A nanobody against an ArsR family transcriptional regulator

A proline flanked by glycines marked one edge of the site on this bacterial transcriptional regulator of the ArsR family. Its ring offered a small nonpolar surface in a loop of mostly bare backbone, near two strands and the start of a helix. All structures and binding outcomes described here were computed rather than measured, and the predictions may be mistaken.

Target sequence: MEFDSAISAFSALSQETRLQALRLLVKKGPGGLSAGALAEALGVSAPTMSFHLKELANAGLVLSRKTGRSVIYAADYAGVRALVDFLLADCCQGDPRLCGPYVIKEKQETAV

Starting nanobody sequence: EVQLVESGGGLVQAGGSLRLSCVASGITISDLFLAWYRQPPGNERDWVATIYLDLTDYADSVKGRFTVSRDNAKNTLYLQMNSLEPEDTATYYCWDMRRNIWGQGTLVTVSS

Numbering runs sequentially along each chain, without an antibody scheme. In the starting model, Phe33 of the binder's CDR1 lay against the target's Pro30, Leu63, Ala74 and Tyr77. CDR2 met the target's proline loop and Tyr77, while CDR3 reached its Leu63, Arg65, Asp76 and Ala78. From the framework, Trp47 rested on the target's Arg65 and Thr67, and Tyr37 hydrogen-bonded to the backbone of its Lys66. A script chose the substitutions, all in the binder, and each variant was compared with the current lead, initially the starting design.

The first variant combined Leu53→Tyr, Leu55→Val and Asp57→Tyr in CDR2. Leu53 had no steady partner, Leu55 touched the target's Pro30, and Asp57 its Gly31. This binder was predicted to underperform the current lead and was set aside. No reliable pose emerged, although a bulky tyrosine at 57 may have fitted poorly against the glycine loop.

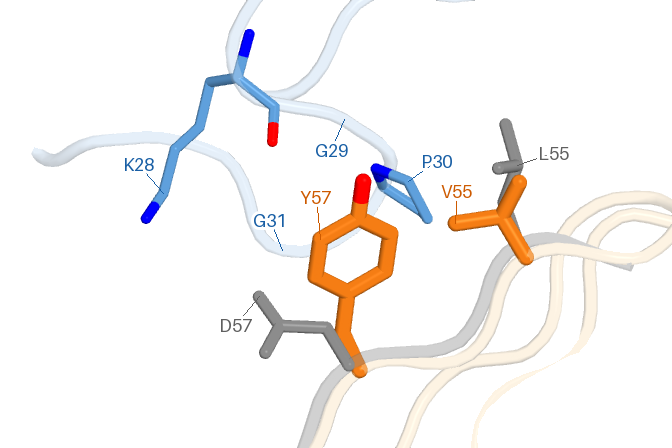
Asp57→Tyr and Leu55→Val laid onto the earlier pose near the target's Pro30 and Gly31, with old side chains gray, new ones orange and target residues blue. In every panel, a dashed line is a polar contact in that particular model; the text goes by what most predictions agree on, which may be fewer bonds.

Tyr52→Leu and Thr56→Arg altered a ring resting on the target's Tyr77 and a threonine with no regular contact. Introduced into the current lead, they produced a predicted loss in binding and were dropped. The complex could not be modelled with confidence. Loss of aromatic packing was a plausible cause, but the added arginine could also have contributed.

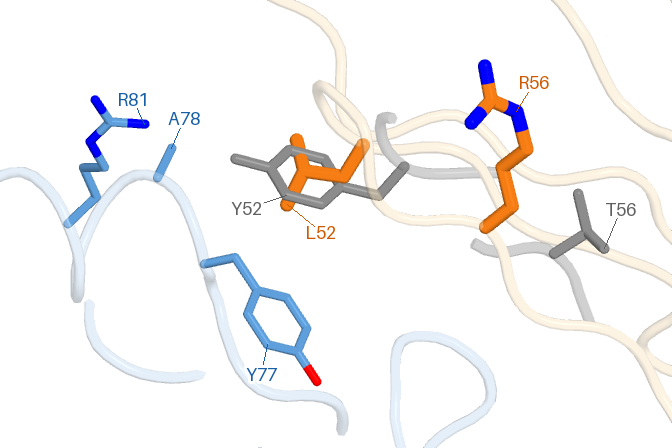
Tyr52→Leu and Thr56→Arg near the target's Tyr77, Ala78 and Arg81.

Asp31→Glu, Leu55→Val and Thr56→Ala came next. Of the original residues, only Leu55 held a steady contact, with the target's Pro30. With these substitutions the complex was expected to form more readily, and the variant became the current lead. Val55 still met the proline, while Glu31 and Ala56 stayed clear of the target, so the contacts did not explain the gain. In this model the binder's Tyr52 also reached Pro30, and its Thr50 and Asp57 engaged the target's Arg65.

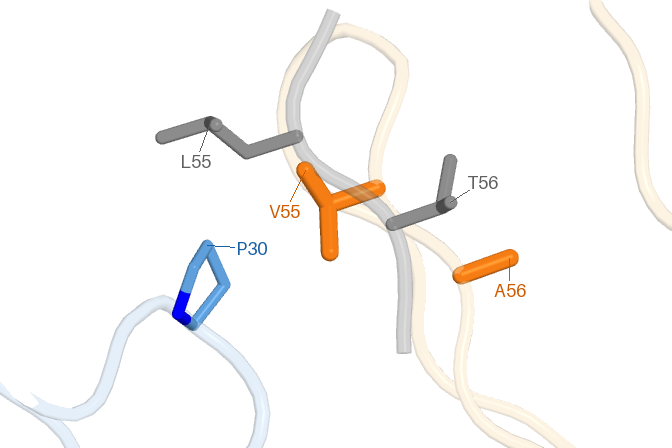
Leu55→Val and Thr56→Ala beside the target's Pro30.

Phe33→Met, Tyr52→Arg and Leu53→Tyr were tried together. Phe33 lay on the target's Pro30 and Leu63, Tyr52 on its Pro30 and Tyr77, and Leu53 had no lasting contact. The resulting binder fell far short of the current lead in predicted binding. It had no dependable pose, perhaps because flexible chains, one of them charged, had replaced flat rings over a largely nonpolar patch.

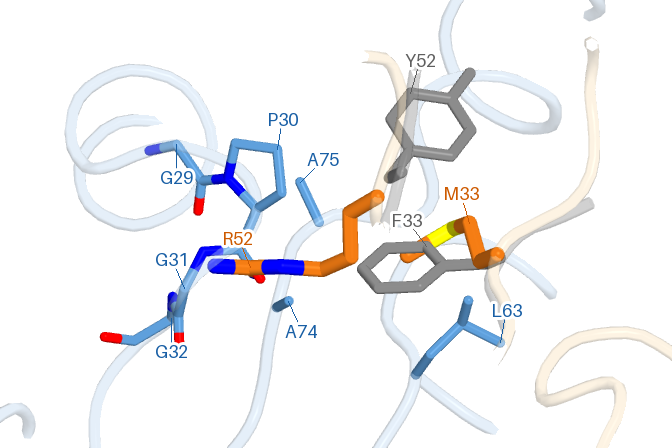
Phe33→Met and Tyr52→Arg laid onto the earlier pose near the target's Pro30, Leu63 and Ala74.

Tyr52→Leu was then made alone, removing the ring that touched the target's Pro30 and Tyr77. It produced a large computed loss in binding and was rejected. No convincing pose remained. Since leucine is also hydrophobic, the result suggested that the position needed something more of tyrosine, such as its flat face, reach or hydroxyl group.

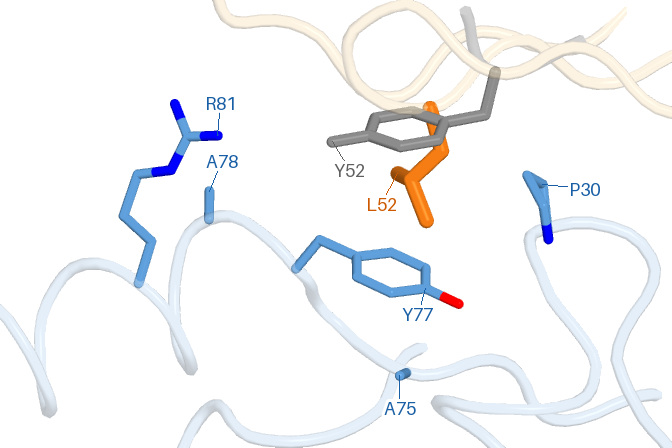
Tyr52→Leu near the target's Pro30 and Tyr77.

Another variant carried Thr50→Lys, Tyr52→Trp and Asp57→Asn. Thr50 had hydrogen-bonded to the target's Arg65, Asp57 had formed a salt bridge with that arginine, and Tyr52 had covered Pro30 and Tyr77. The complex was predicted to form much less readily, and the lead stood. Its geometry was uncertain. Adding a positive charge and removing a negative one near Arg65 was probably unfavorable, so tryptophan could not be judged separately.

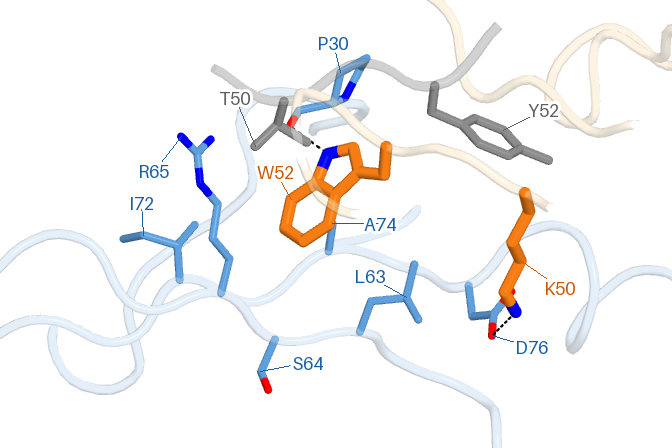
Tyr52→Trp and Thr50→Lys near the target's Pro30, Leu63 and Arg65.

Thr50→Glu and Trp95→Thr changed residues that both met the target's Arg65, the first by a hydrogen bond and the second by packing. This binder was predicted to underperform the current lead by a wide margin, and no trustworthy pose was found. Glutamate might have complemented the arginine's charge, but it may have been too long for the space, or threonine too small to replace the indole ring.

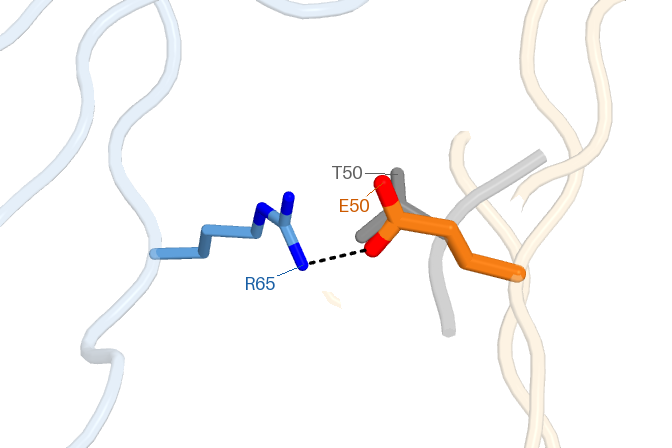
Thr50→Glu beside the target's Arg65.

Asn100→Lys replaced a CDR3 residue that had no stable hold on the target. On its own it produced a predicted gain in binding and was carried forward. Lys100 hydrogen-bonded to the backbone of the target's Ser64, probably because its longer side chain could reach the strand. The binder's Asp57 also gained a hydrogen bond to the backbone of the target's Gly31. Meanwhile Tyr52 lost touch with Pro30, and the binder's Arg98 stopped packing against Asp76 and Ala78, though its salt bridge survived.

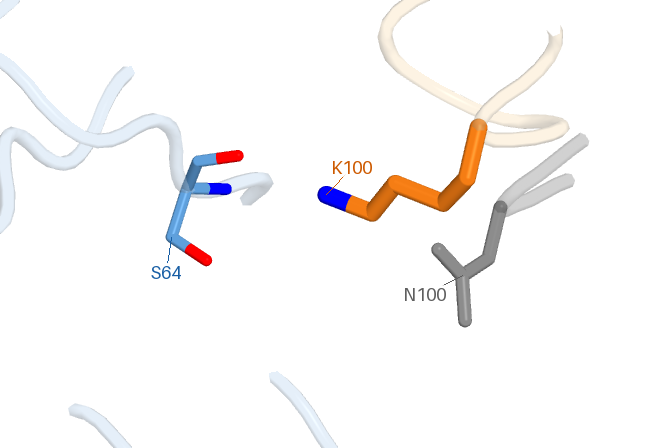
Asn100→Lys beside the target's Ser64.

Ser30→Glu, Val55→Leu and Ala56→Val followed. The binder's Ser30 had no steady partner, while Val55 rested on the target's Pro30 and Ala56 only grazed it. The complex was expected to form about as readily as before, so the lead was unchanged. Each new residue behaved like its predecessor, and the binder's Trp47 picked up a contact with the target's Gly31. Either valine or leucine apparently served to cover the proline from position 55.

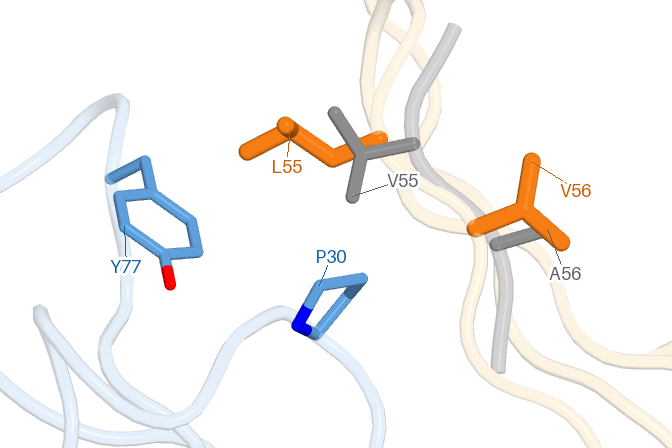
Val55→Leu and Ala56→Val near the target's Pro30 and Tyr77.

Thr50→Ile and Ile51→Phe enlarged neighboring CDR2 residues. Thr50 by then lay against the target's Pro30, which Ile51 merely brushed. The binder bearing both was predicted to bind far more weakly than the current lead. Its placement was unresolved. Position 50 may have needed its small size or hydroxyl, and phenylalanine at 51, a position that usually faces the nanobody core, may have distorted the loop.

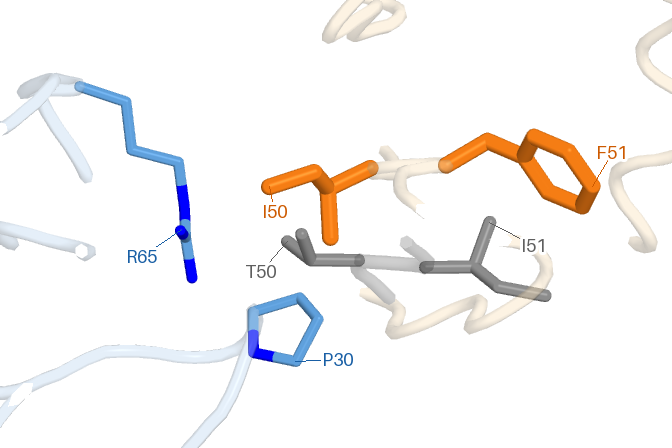
Thr50→Ile and Ile51→Phe near the target's Pro30 and Arg65.

Ile51→Arg and Arg98→Leu altered the residue that skimmed the target's Pro30 and the one that formed a salt bridge with its Asp76. Together they produced a steep predicted loss in binding and were discarded. No pose was credible. Leucine could not pair with a carboxylate, and arginine at 51 may have put a charge in a sheltered place, so either could have been responsible.

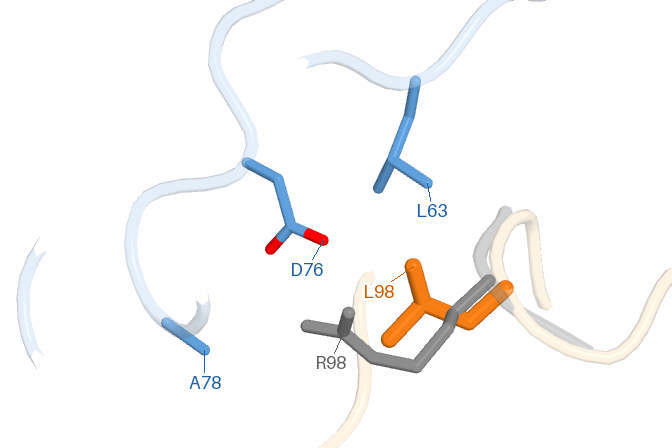
Arg98→Leu laid onto the earlier pose near the target's Leu63, Asp76 and Ala78.

Phe33→Leu, Tyr52→Asn and Val55→Ser shrank the residues over the nonpolar patch. Phe33 had spanned the target's Pro30, Leu63, Ala74 and Tyr77, with Tyr52 also on Tyr77 and Val55 on Pro30. The complex was computed to form far less readily, and the lead stayed. The binder found no settled position, most likely because too little nonpolar surface remained to cover the patch.

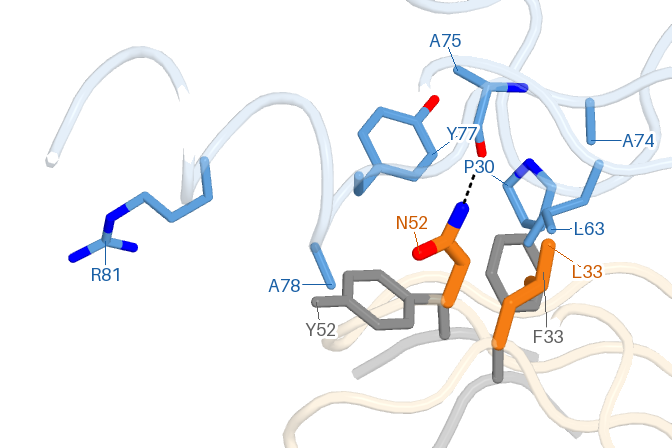
Phe33→Leu and Tyr52→Asn near the target's Pro30, Leu63, Ala74 and Tyr77.

Ile29→Val and Arg98→His paired a CDR1 position lacking steady contact with the salt-bridge partner of the target's Asp76. This binder was predicted to outbind the current lead and took its place. His98 packed against the target's Leu63 and Asp76 and hydrogen-bonded to the aspartate, while Val29 stayed off the interface. A compact polar ring could apparently stand in for the salt bridge, though the gain could not be assigned to it alone.

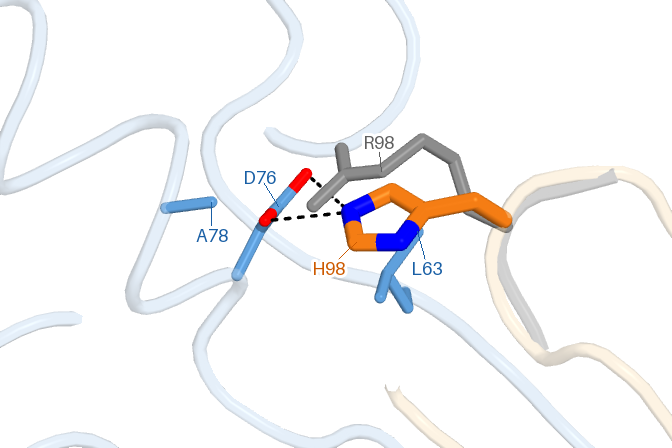
Arg98→His near the target's Leu63, Asp76 and Ala78.

Thr50→Val, Trp95→Pro and Lys100→Leu replaced residues that met the target's Pro30, Arg65 and Ser64 backbone, respectively. They produced a large modelled loss in binding and were not kept. The pose was indeterminate. Leucine could not make the lysine's hydrogen bond, valine lacked the threonine's hydroxyl, and proline may have disturbed the strand leading into CDR3.

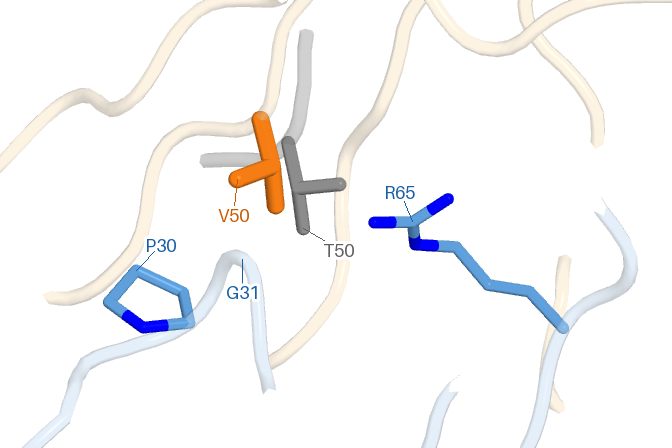
Thr50→Val laid onto the earlier pose near the target's Pro30, Gly31 and Arg65.

Phe33→Leu, Thr50→Ile and Asp57→Glu all changed residues touching the target's Pro30. Phe33 also reached its Leu63 and Tyr77, and Asp57 lay against its Gly31, hydrogen-bonding to the backbone. The complex was expected to form much less readily, and the variant was dropped. No firm pose was obtained. Although each substitution was chemically modest, the fit around the proline may have allowed little change in shape or length.

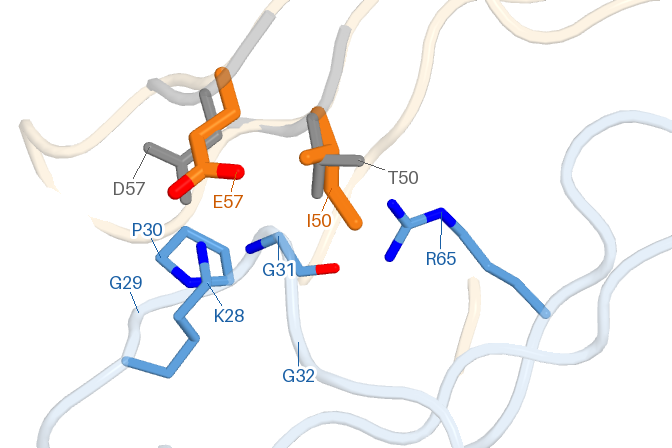
Asp57→Glu and Thr50→Ile near the target's Lys28, Pro30, Gly31 and Arg65.

Tyr52→Ile, Asp57→Ser and His98→Tyr reached across the site. Tyr52 had rested on the target's Tyr77, Asp57 on its Pro30 and Gly31, and His98 on its Leu63 and Asp76. This binder trailed the current lead badly in predicted binding and could not be placed reliably. Losing the ring at 52 fitted the earlier leucine result, but the hydrogen bonds from 57 and 98 were also at risk.

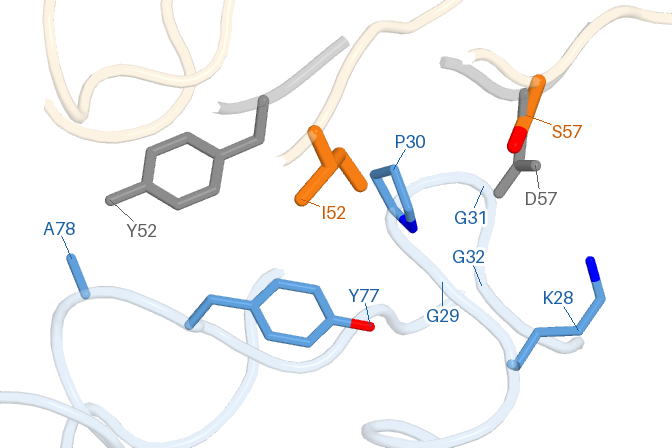
Asp57→Ser and Tyr52→Ile laid onto the earlier pose near the target's Pro30, Gly31 and Tyr77.

Leu53→Glu, Trp95→Phe and His98→Arg were combined next. Leu53 had no regular partner, Trp95 lay on the target's Arg65, and His98 touched its Leu63 and hydrogen-bonded to its Asp76. They produced a predicted gain in binding, giving a new lead. Arg98 restored the salt bridge while keeping contact with Leu63, and the binder's Phe33 regained the target's Ala74. Neither Glu53 nor Phe95 held a steady contact, so tryptophan's packing on Arg65 seemed dispensable. Because improved variants had exchanged arginine and histidine in both directions, always with other substitutions, neither was clearly superior.

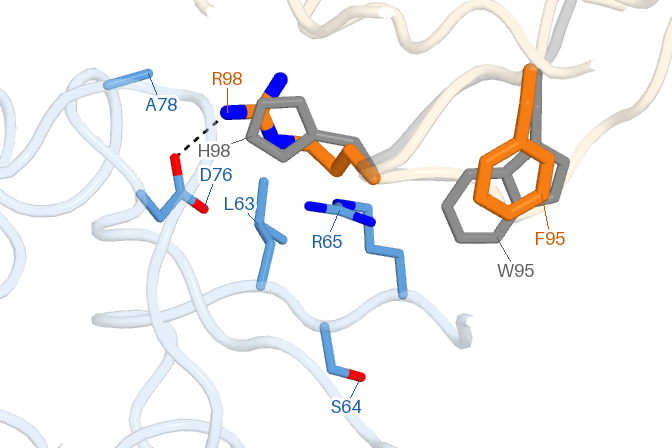
His98→Arg and Trp95→Phe near the target's Leu63, Arg65 and Asp76.

Phe33→Leu and Val55→Ala trimmed the ring lying across the target's Pro30, Leu63, Ala74 and Tyr77 and the valine beside the same proline. The complex was predicted to form far less readily, and the lead was retained. No well-defined pose appeared, presumably because the smaller side chains left the patch poorly covered.

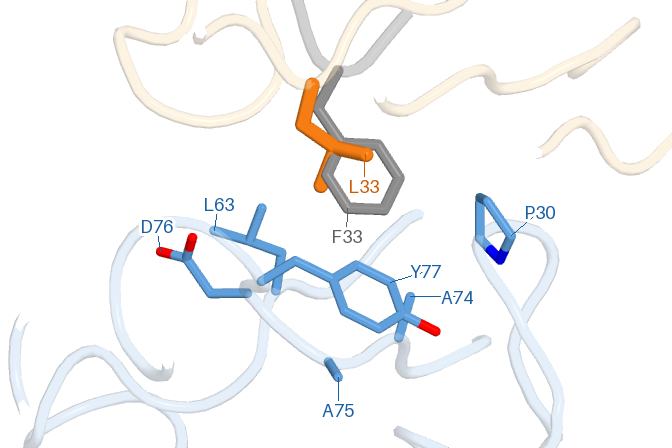
Phe33→Leu near the target's Pro30, Leu63, Ala74 and Tyr77.

The best design overall was the lead completed by Leu53→Glu, Trp95→Phe and the return of Arg98. It also carried Ile29→Val, Asp31→Glu, Leu55→Val, Thr56→Ala and Asn100→Lys. Its predicted binding was far better than that of the start, and its interface was modelled with confidence.

Final nanobody sequence: EVQLVESGGGLVQAGGSLRLSCVASGITVSELFLAWYRQPPGNERDWVATIYEDVADYADSVKGRFTVSRDNAKNTLYLQMNSLEPEDTATYYCFDMRRKIWGQGTLVTVSS

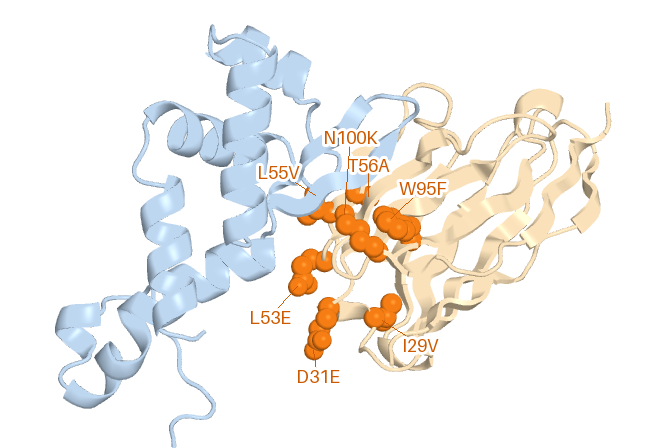
The final complex, with the target pale blue, the binder pale orange and side chains that differ from the start as orange spheres.

Against this target, the predictions favored nonpolar cover for Pro30, Leu63, Ala74 and Tyr77, supplied by the binder's Phe33 and Tyr52, with valine or leucine at 55 and a small threonine at 50. Around that patch they favored well-placed polar groups. Asp57 bonded to the backbone of the target's Gly31 and, in the final model, formed a salt bridge with its Lys28. Arginine or histidine at 98 met the target's Asp76, and Lys100 reached its Ser64 backbone. The binder's Tyr37, Trp47 and Met97, never varied, lay against the target's Arg65, with Tyr37 also bonding to the Lys66 backbone.

The predictions disfavored every variant that replaced Phe33, Thr50, Ile51, Tyr52 or Asp57, and those with leucine or tyrosine at 98, threonine or proline at 95, or alanine or serine at 55. Only Tyr52→Leu among these was tested alone, so the other cautions rested on combinations. There appeared to be more freedom at binder positions 29, 30, 31, 53 and 56, which made little or no contact with the target.